# Minibinder variants against a Campylobacterota periplasmic protein

Target, a periplasmic protein from Campylobacterota (possibly one domain): MRVLILLFTLLSFLSSENYTFLVQPYSKEVELEAKIIAEIATASLHGKIKLFIPHMSEMEEKVYSKYFTLSSKCETSNFVFVNKAVEKESLCDNTNRLFFTNNYRKLLSDEKYFGALFWNKSRPNIVFIQKRLEIKAIELPKTFDQFVENF

Starting binder: GAEEVAAVLREAYDEGIIDSVEFKILVDLTRGGFDKSPAFKAILAEAFSNDDSPRLAELLARLQRLVQ

The predicted pose of the binder on its target:
């Protein structure tokens, strides 16, 4: 009787883990995203990087703070990451900062975005637009040449 | 060719699978000669990513054959 109750409790705990597992896969993808964006930002800027994420979620804050100094305001940042869940934003000017996104629509419709990262079946895809790299005087290492497009 | 790709994209737009912004972007890239670019292929996969729709999977497969 008591052994069966313990086994039943363990099965319930496994069901709870299944729910938690759905959250964990999302967190792991965001962590890899943050690592890749940190590498891109380091390659694109000289000096200390101050990242602004408009409408930053608690998940994004937890993950991105491992790799970045986070700015609470666009105006005090030098690198801005706009998540695809952000449909419309009023942001500071792009004169002294770089804009990056995971939304291919923003990349292709808004010239301030010099590049994007987006996912296809757990595979990250990186795109930089040559003309926008040139406008911003960004010189990427040769290891990034495969990701540069003339869109 | 590019017009064959554009025709499939039009079909997706008419069915409400992609919106007008997506349609214009993808058609402009196709007609601009970028339909063979690895980045364009990845953008197609992102735009048509939906594990719950056999119709999206069918349209994506047709597009992928056209842009090989």
């Amino acid at each position: 009787m008591r052994v069966l109750i313990l086994l039943f409790t363990l099965l319930s705990f496994l069901s709870s883990e299944n729910y938690t597992f759905l959250v964990q896969p999302y967190s792991k993808e965001v962590e890899l995203e943050a690592k890749i964006i940190a590498e891109i930002a380091t390659a694109s800027l000289h000096g200390k990087i101050k990242l602004f994420i408009p409408h930053m979620s608690e998940m994004e804050e937890k993950v991105y703070s491992k790799y970045f100094t986070l700015s609470s305001k666009c105006e005090t940042s030098n690198f801005v990451f706009v998540n695809k869940a952000v449909e419309k934003e009023s942001l500071c000017d792009n004169t002294n900062r770089l804009f990056f996104t995971n939304n291919y629509r923003k990349l292709l419709s808004d010239e301030k975005y010099f590049g994007a990262l987006f996912w296809n079946k757990s595979r990250p895809n990186i795109v930089f637009i040559q003309k926008r790299l040139e406008i911003k005087a960004i010189e990427l290492p040769k290891t990034f040449d495969q990701f540069v497009e003339n869109f | 060719g590019a017009e064959e790709v554009a025709a499939v994209l039009r079909e997706a737009y008419d069915e409400g699978i992609i919106d007008s912004v997506e349609f214009k972007i993808l058609v402009d890239l196709t007609r601009g000669g970028f339909d063979k670019s690895p980045a364009f292929k990845a953008i197609l996969a992102e735009a048509f990513s939906n594990d719950d729709s056999p119709r999206l999977a069918e349209l994506l497969a047709r597009l992928q054959r056209l842009v090989q």

All structures and binding outcomes here are computed, not measured.

## Helix 3 and neighboring residues

Problem: Binder Ser37 hydrogen-bonds to target Glu149, while binder Glu46 salt-bridges target Lys84 and touches Tyr104. Is predicted binding better after S37D and E46R, or not?

Solution: Not. It's far worse, and the starting design remains the incumbent, the best so far. The mutant cannot be placed reliably, but each change may turn an attraction into charge repulsion.

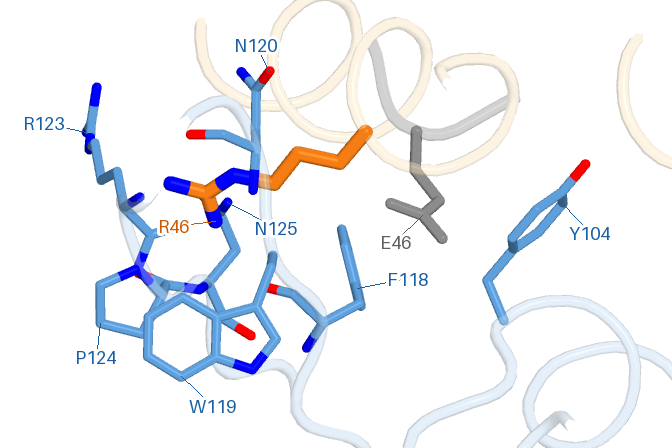
E46R, overlaid on the earlier pose, with the old side chain gray, the new orange, and target residues including Tyr104 and Phe118 blue. In every panel, a dashed line is a polar contact in that particular model; the description keeps to bonds found in a majority of the models.

Problem: Binder Ser37 bonds to target Glu149, and binder Ala42 rests against target Asn125. For binding, is the S37K, A42Y mutant an upgrade or a downgrade?

Solution: A predicted downgrade, with uncertain geometry. Lysine may be too long to replace serine's hydrogen bond, or tyrosine too bulky.

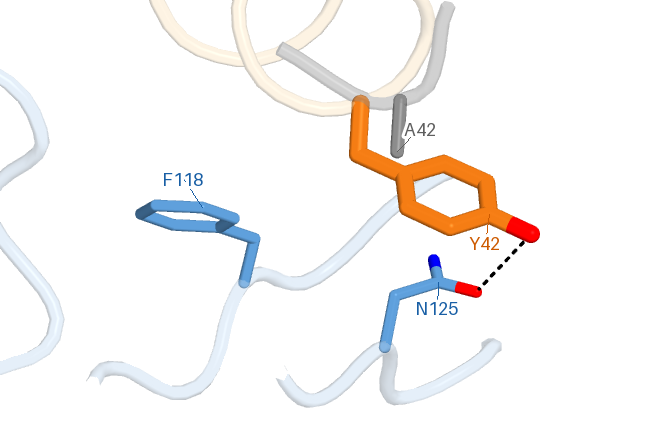
A42Y beside target Phe118 and Asn125.

Problem: Binder Leu29 lies against target Phe151, which binder Phe40 only grazes. Would the L29V, F40I mutant be a stronger or a weaker candidate for binding?

Solution: Much weaker, the prediction suggests. No dependable arrangement emerges, though valine may fall short of the target's ring, and isoleucine may disturb the binder's own packing.

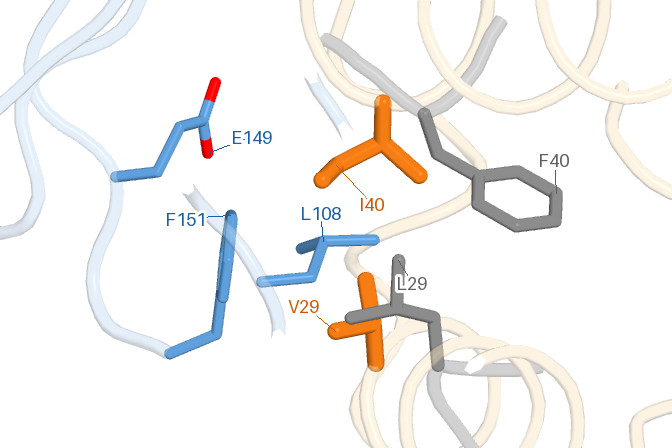
L29V and F40I with target Leu108, Glu149 and Phe151.

## The Arg105 patch and the target's C-terminal loop

Problem: Binder Glu22 hydrogen-bonds to target Tyr104 and salt-bridges Arg105. Is predicted binding better after E22K, or not?

Solution: Not. It's worse. The new contacts are uncertain, but lysine probably repels the arginine that glutamate attracts.

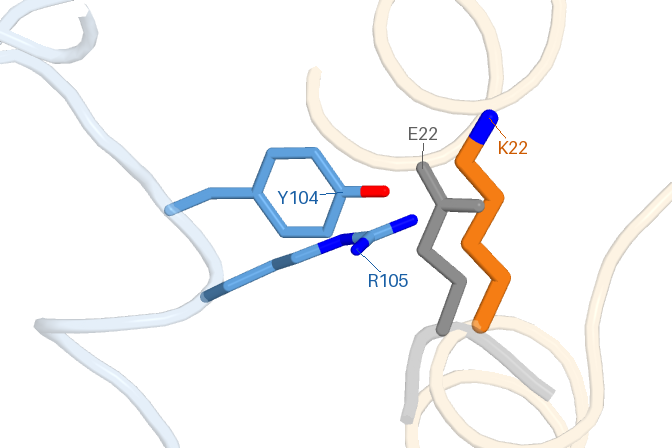
E22K beside target Tyr104 and Arg105.

Problem: Binder Glu22 engages target Tyr104 and Arg105, while binder Ala39 nestles against target Val127, Glu149 and Phe151. Is E22F with A39K an upgrade or a downgrade?

Solution: A large predicted downgrade, without a trustworthy placement. Phenylalanine cannot form a salt bridge, and lysine may overfill alanine's space.

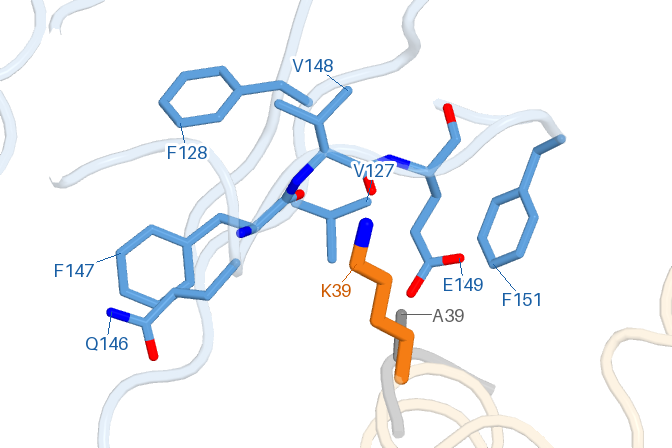
A39K, overlaid on the earlier pose, near target Val127, Glu149 and Phe151.

Problem: The binder's loop residue Phe34 touches target Asn150 and Phe151, and binder Ala45 meets target Asn120. Would F34L with A45T make a stronger or a weaker candidate?

Solution: Weaker, by prediction, with contacts unresolved. The loop may need a flat ring, or threonine's branching may strain helix 3.

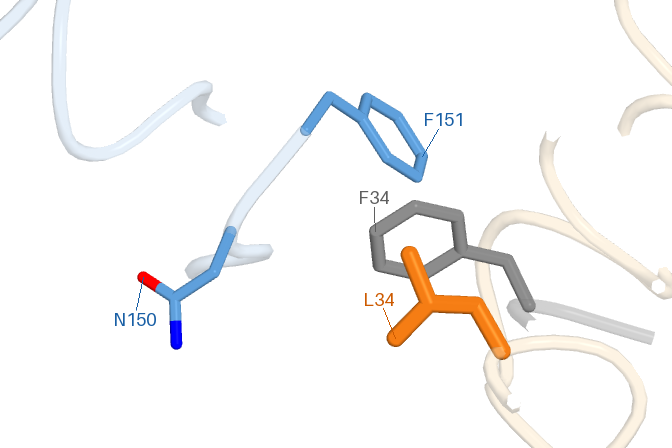
F34L beside target Asn150 and Phe151.

Problem: Binder Glu22 reaches from helix 2 to target Tyr104 and Arg105. Is predicted binding better after E22D, or not?

Solution: Far better, yes, and this mutant becomes the incumbent. Aspartate keeps the hydrogen bond and salt bridge and now leans on target Tyr104, while binder Val21 gains contact with target Arg105. The shorter acid probably seats helix 2 more snugly, outweighing binder Glu46's lost bridge to target Lys84 and binder Ala47's lost contact with the tyrosine.

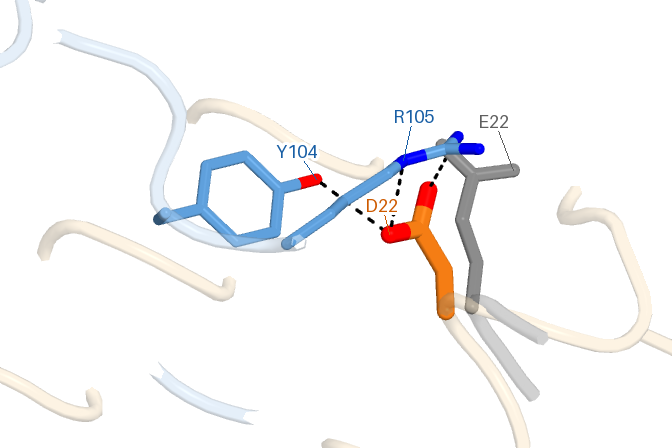
E22D beside target Tyr104 and Arg105.

Problem: Binder Asp19 and Asp22 both salt-bridge target Arg105, and the latter also bonds to target Tyr104. Is D19N with D22P an upgrade or a downgrade?

Solution: A steep predicted downgrade, with no reliable model of the complex. Removing both charges probably releases the arginine, and proline may distort helix 2.

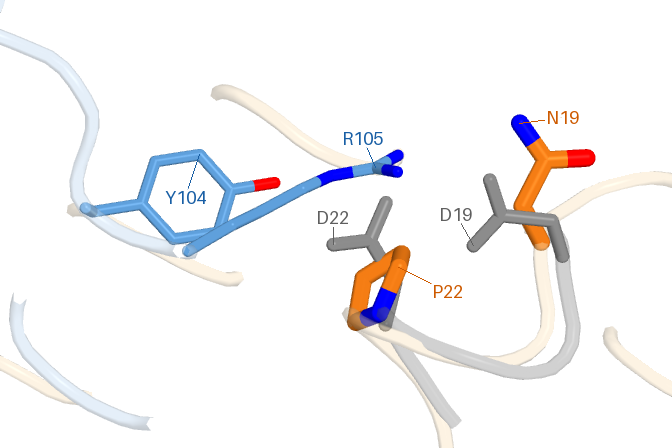
D22P and D19N, overlaid on the earlier pose, with target Tyr104 and Arg105.

Problem: Binder Phe34 contacts target Asn150 and Phe151, and binder Ala39 contacts target Val127, Glu149 and Phe151. Would F34H with A39G make a stronger or a weaker candidate?

Solution: Stronger, the prediction suggests, and both changes carry forward. Histidine preserves the ring's contacts. Binder Gly39 and Ala45 gain backbone hydrogen bonds to target Glu149 and Asn120, respectively. Losing a methyl may let helix 3 approach closer, though neither change is tested alone.

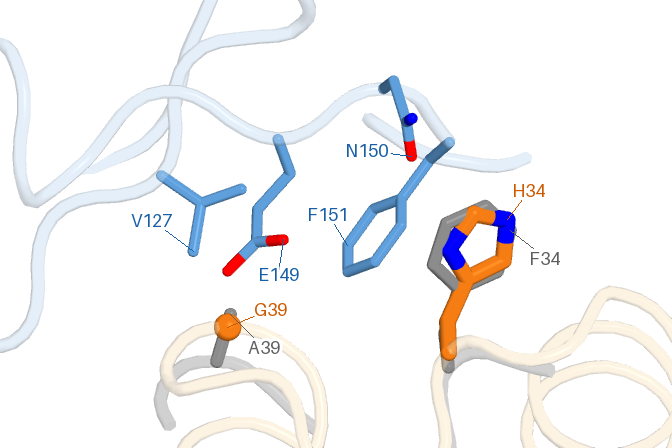
A39G and F34H with target Val127, Glu149, Asn150 and Phe151.

## The rim and outer surface

Problem: On helix 3, binder Phe40 brushes target Glu149 and Phe151, and binder Ser49 skims target Asn120. Is predicted binding better after F40A and S49Y, or not?

Solution: Not. It's far worse. The alanine touches target Phe151, the tyrosine finds no lasting partner, and binder Ala42 and Ala45 lose their respective contacts with target Phe118 and Asn120. The phenylalanine may brace helix 3, though the tyrosine could share the blame.

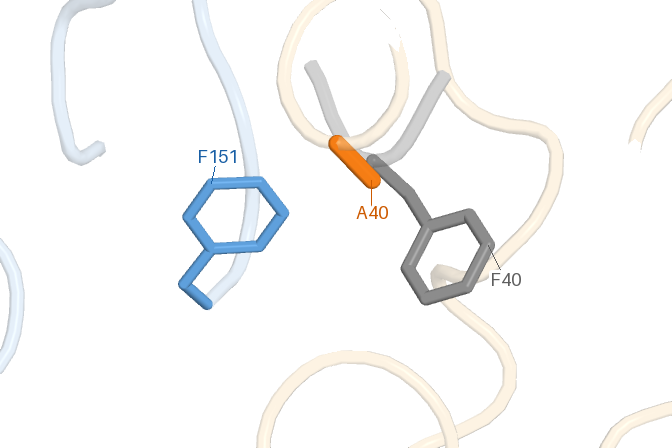
F40A beside target Phe151.

Problem: Binder Ala6, on helix 1, and Lys24, on helix 2, have no consistent target contact. Is A6I with K24Q an upgrade or a downgrade?

Solution: Neither; a predicted sideways move, so the incumbent stays. The replacements also leave the target alone, which probably explains the tie.

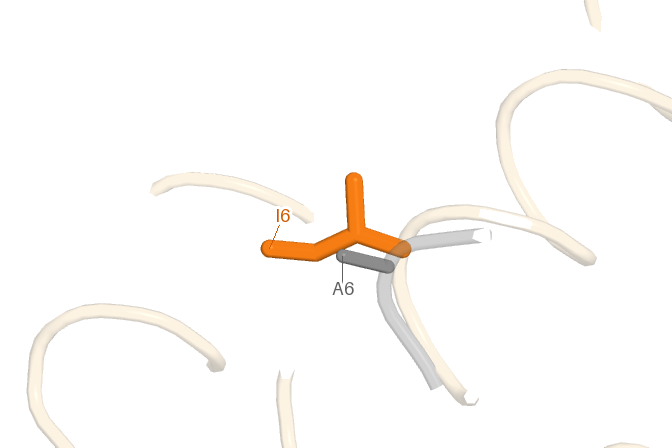
A6I, with no target residue near enough to draw.

Problem: The binder's loop residue Asn50 has no stable target partner. Would the N50K mutant be a stronger or a weaker candidate?

Solution: Neither; it is predicted to be equivalent and is not kept. Lysine puts a positive charge near target Arg105, but solvent and flexibility may soften the repulsion.

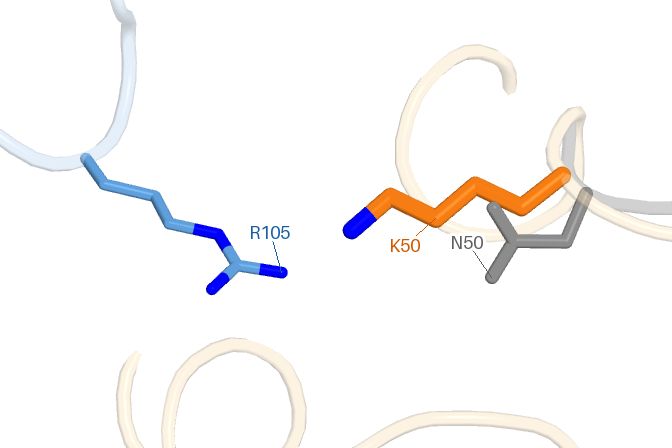
N50K near target Arg105.

## The packing faces of helices 2 and 3

Problem: Binder Glu46 now rests on target Tyr104 and Phe118, while binder Leu56, on helix 4, makes no persistent target contact. Is predicted binding better after E46A and L56A, or not?

Solution: Better, yes, making this the incumbent. Binder Ala46 keeps both aromatic contacts, although its neighbor Ala45 loses the bond to target Asn120. A methyl probably suits these rings better than a carboxylate, but L56A may also contribute.

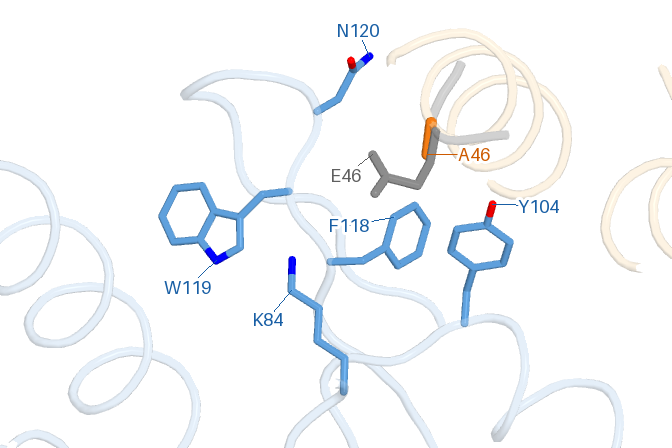
E46A among target residues including Lys84, Tyr104 and Phe118.

Problem: Binder Gly39 bonds through its backbone to target Glu149, and binder Ala47 hardly reaches target Tyr104. Is G39H with A47Y an upgrade or a downgrade?

Solution: A large predicted downgrade. The histidine hydrogen-bonds to target Glu149 and the Ile126 backbone, and the new tyrosine presses on target Tyr104 and Arg105. However, binder Asp22 loses target Tyr104, and binder Val21 loses target Arg105. The added bulk may displace helix 2, costing more than the new contacts repay.

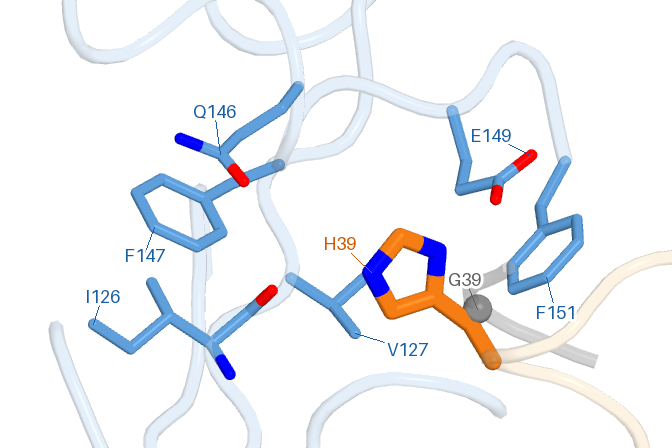
G39H among target residues including Ile126, Val127 and Glu149.

Problem: Binder Leu29 meets target Phe151, and binder Gly39 bonds to target Glu149. Would L29H with G39S make a stronger or a weaker candidate?

Solution: Much weaker, by prediction. Histidine touches target Leu108 and Phe151. The new serine contacts target Val127 and Phe151 and hydrogen-bonds to Glu149, which loses its bond to binder Ser37. A polar ring may suit the greasy patch poorly, or the two serines may compete.

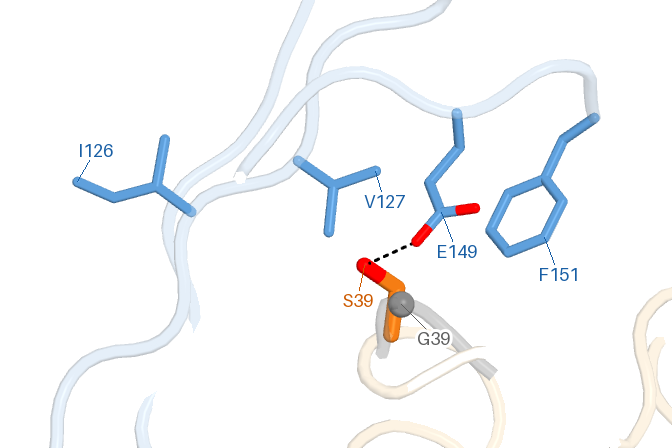
G39S with target Ile126, Val127, Glu149 and Phe151.

Problem: Binder Val21 lies along target Arg105, and binder Leu29 against target Phe151. Is predicted binding better after V21R and L29F, or not?

Solution: Not. It's far worse. Arginine brings like charge to target Arg105, while phenylalanine contacts target Leu108 and Phe151. Binder Ile25 and His34 lose target Leu108 and Asn150, respectively. Repulsion or crowding probably outweighs a new salt bridge between binder Asp52 and target Lys121.

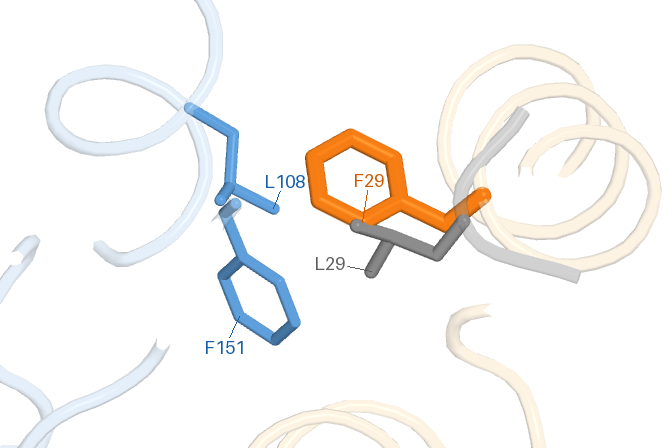
L29F beside target Leu108 and Phe151.

## The whole interface

The best design carries E22D, F34H, A39G, E46A and L56A, and is predicted to bind far better than the start.

Its sequence: GAEEVAAVLREAYDEGIIDSVDFKILVDLTRGGHDKSPGFKAILAAAFSNDDSPRAAELLARLQRLVQ

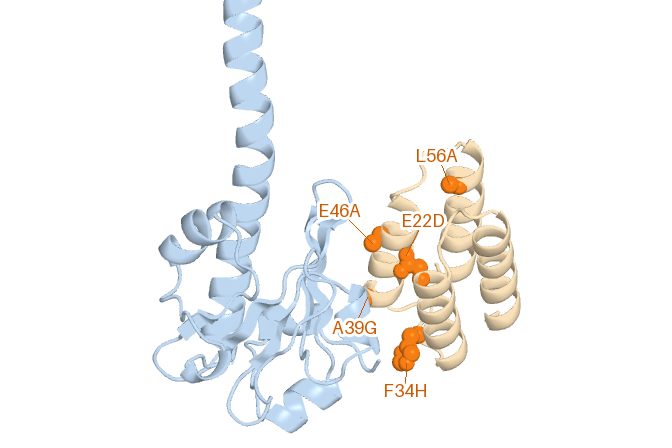
The final complex, with the target pale blue, the binder pale orange, and side chains differing from the start as orange spheres.

Around target Tyr104 and Arg105, the predictions favor the binder acids Asp19 and Asp22, with aspartate well ahead of glutamate at 22. Along helix 2 they favor moderate aliphatic side chains, Val21, Ile25 and Leu29, spanning target Arg105, Leu108 and Phe151.

Against the target's C-terminal loop, they favor a ring at binder His34, a short hydroxyl at Ser37 and bare backbone at Gly39. Nonpolar binder Ala42, Ile43 and Ala46 cover the target patch formed by Tyr104 and Phe118, and binder Phe40 appears worth keeping despite its slight contact.

The predictions disfavor positive charge at binder positions 21, 22 and 46, either charge at 37, added bulk at 39, 42 and 47, and smaller or aromatic replacements at 29. Apart from position 22, these preferences rest on paired changes or modelled contacts alone and remain tentative.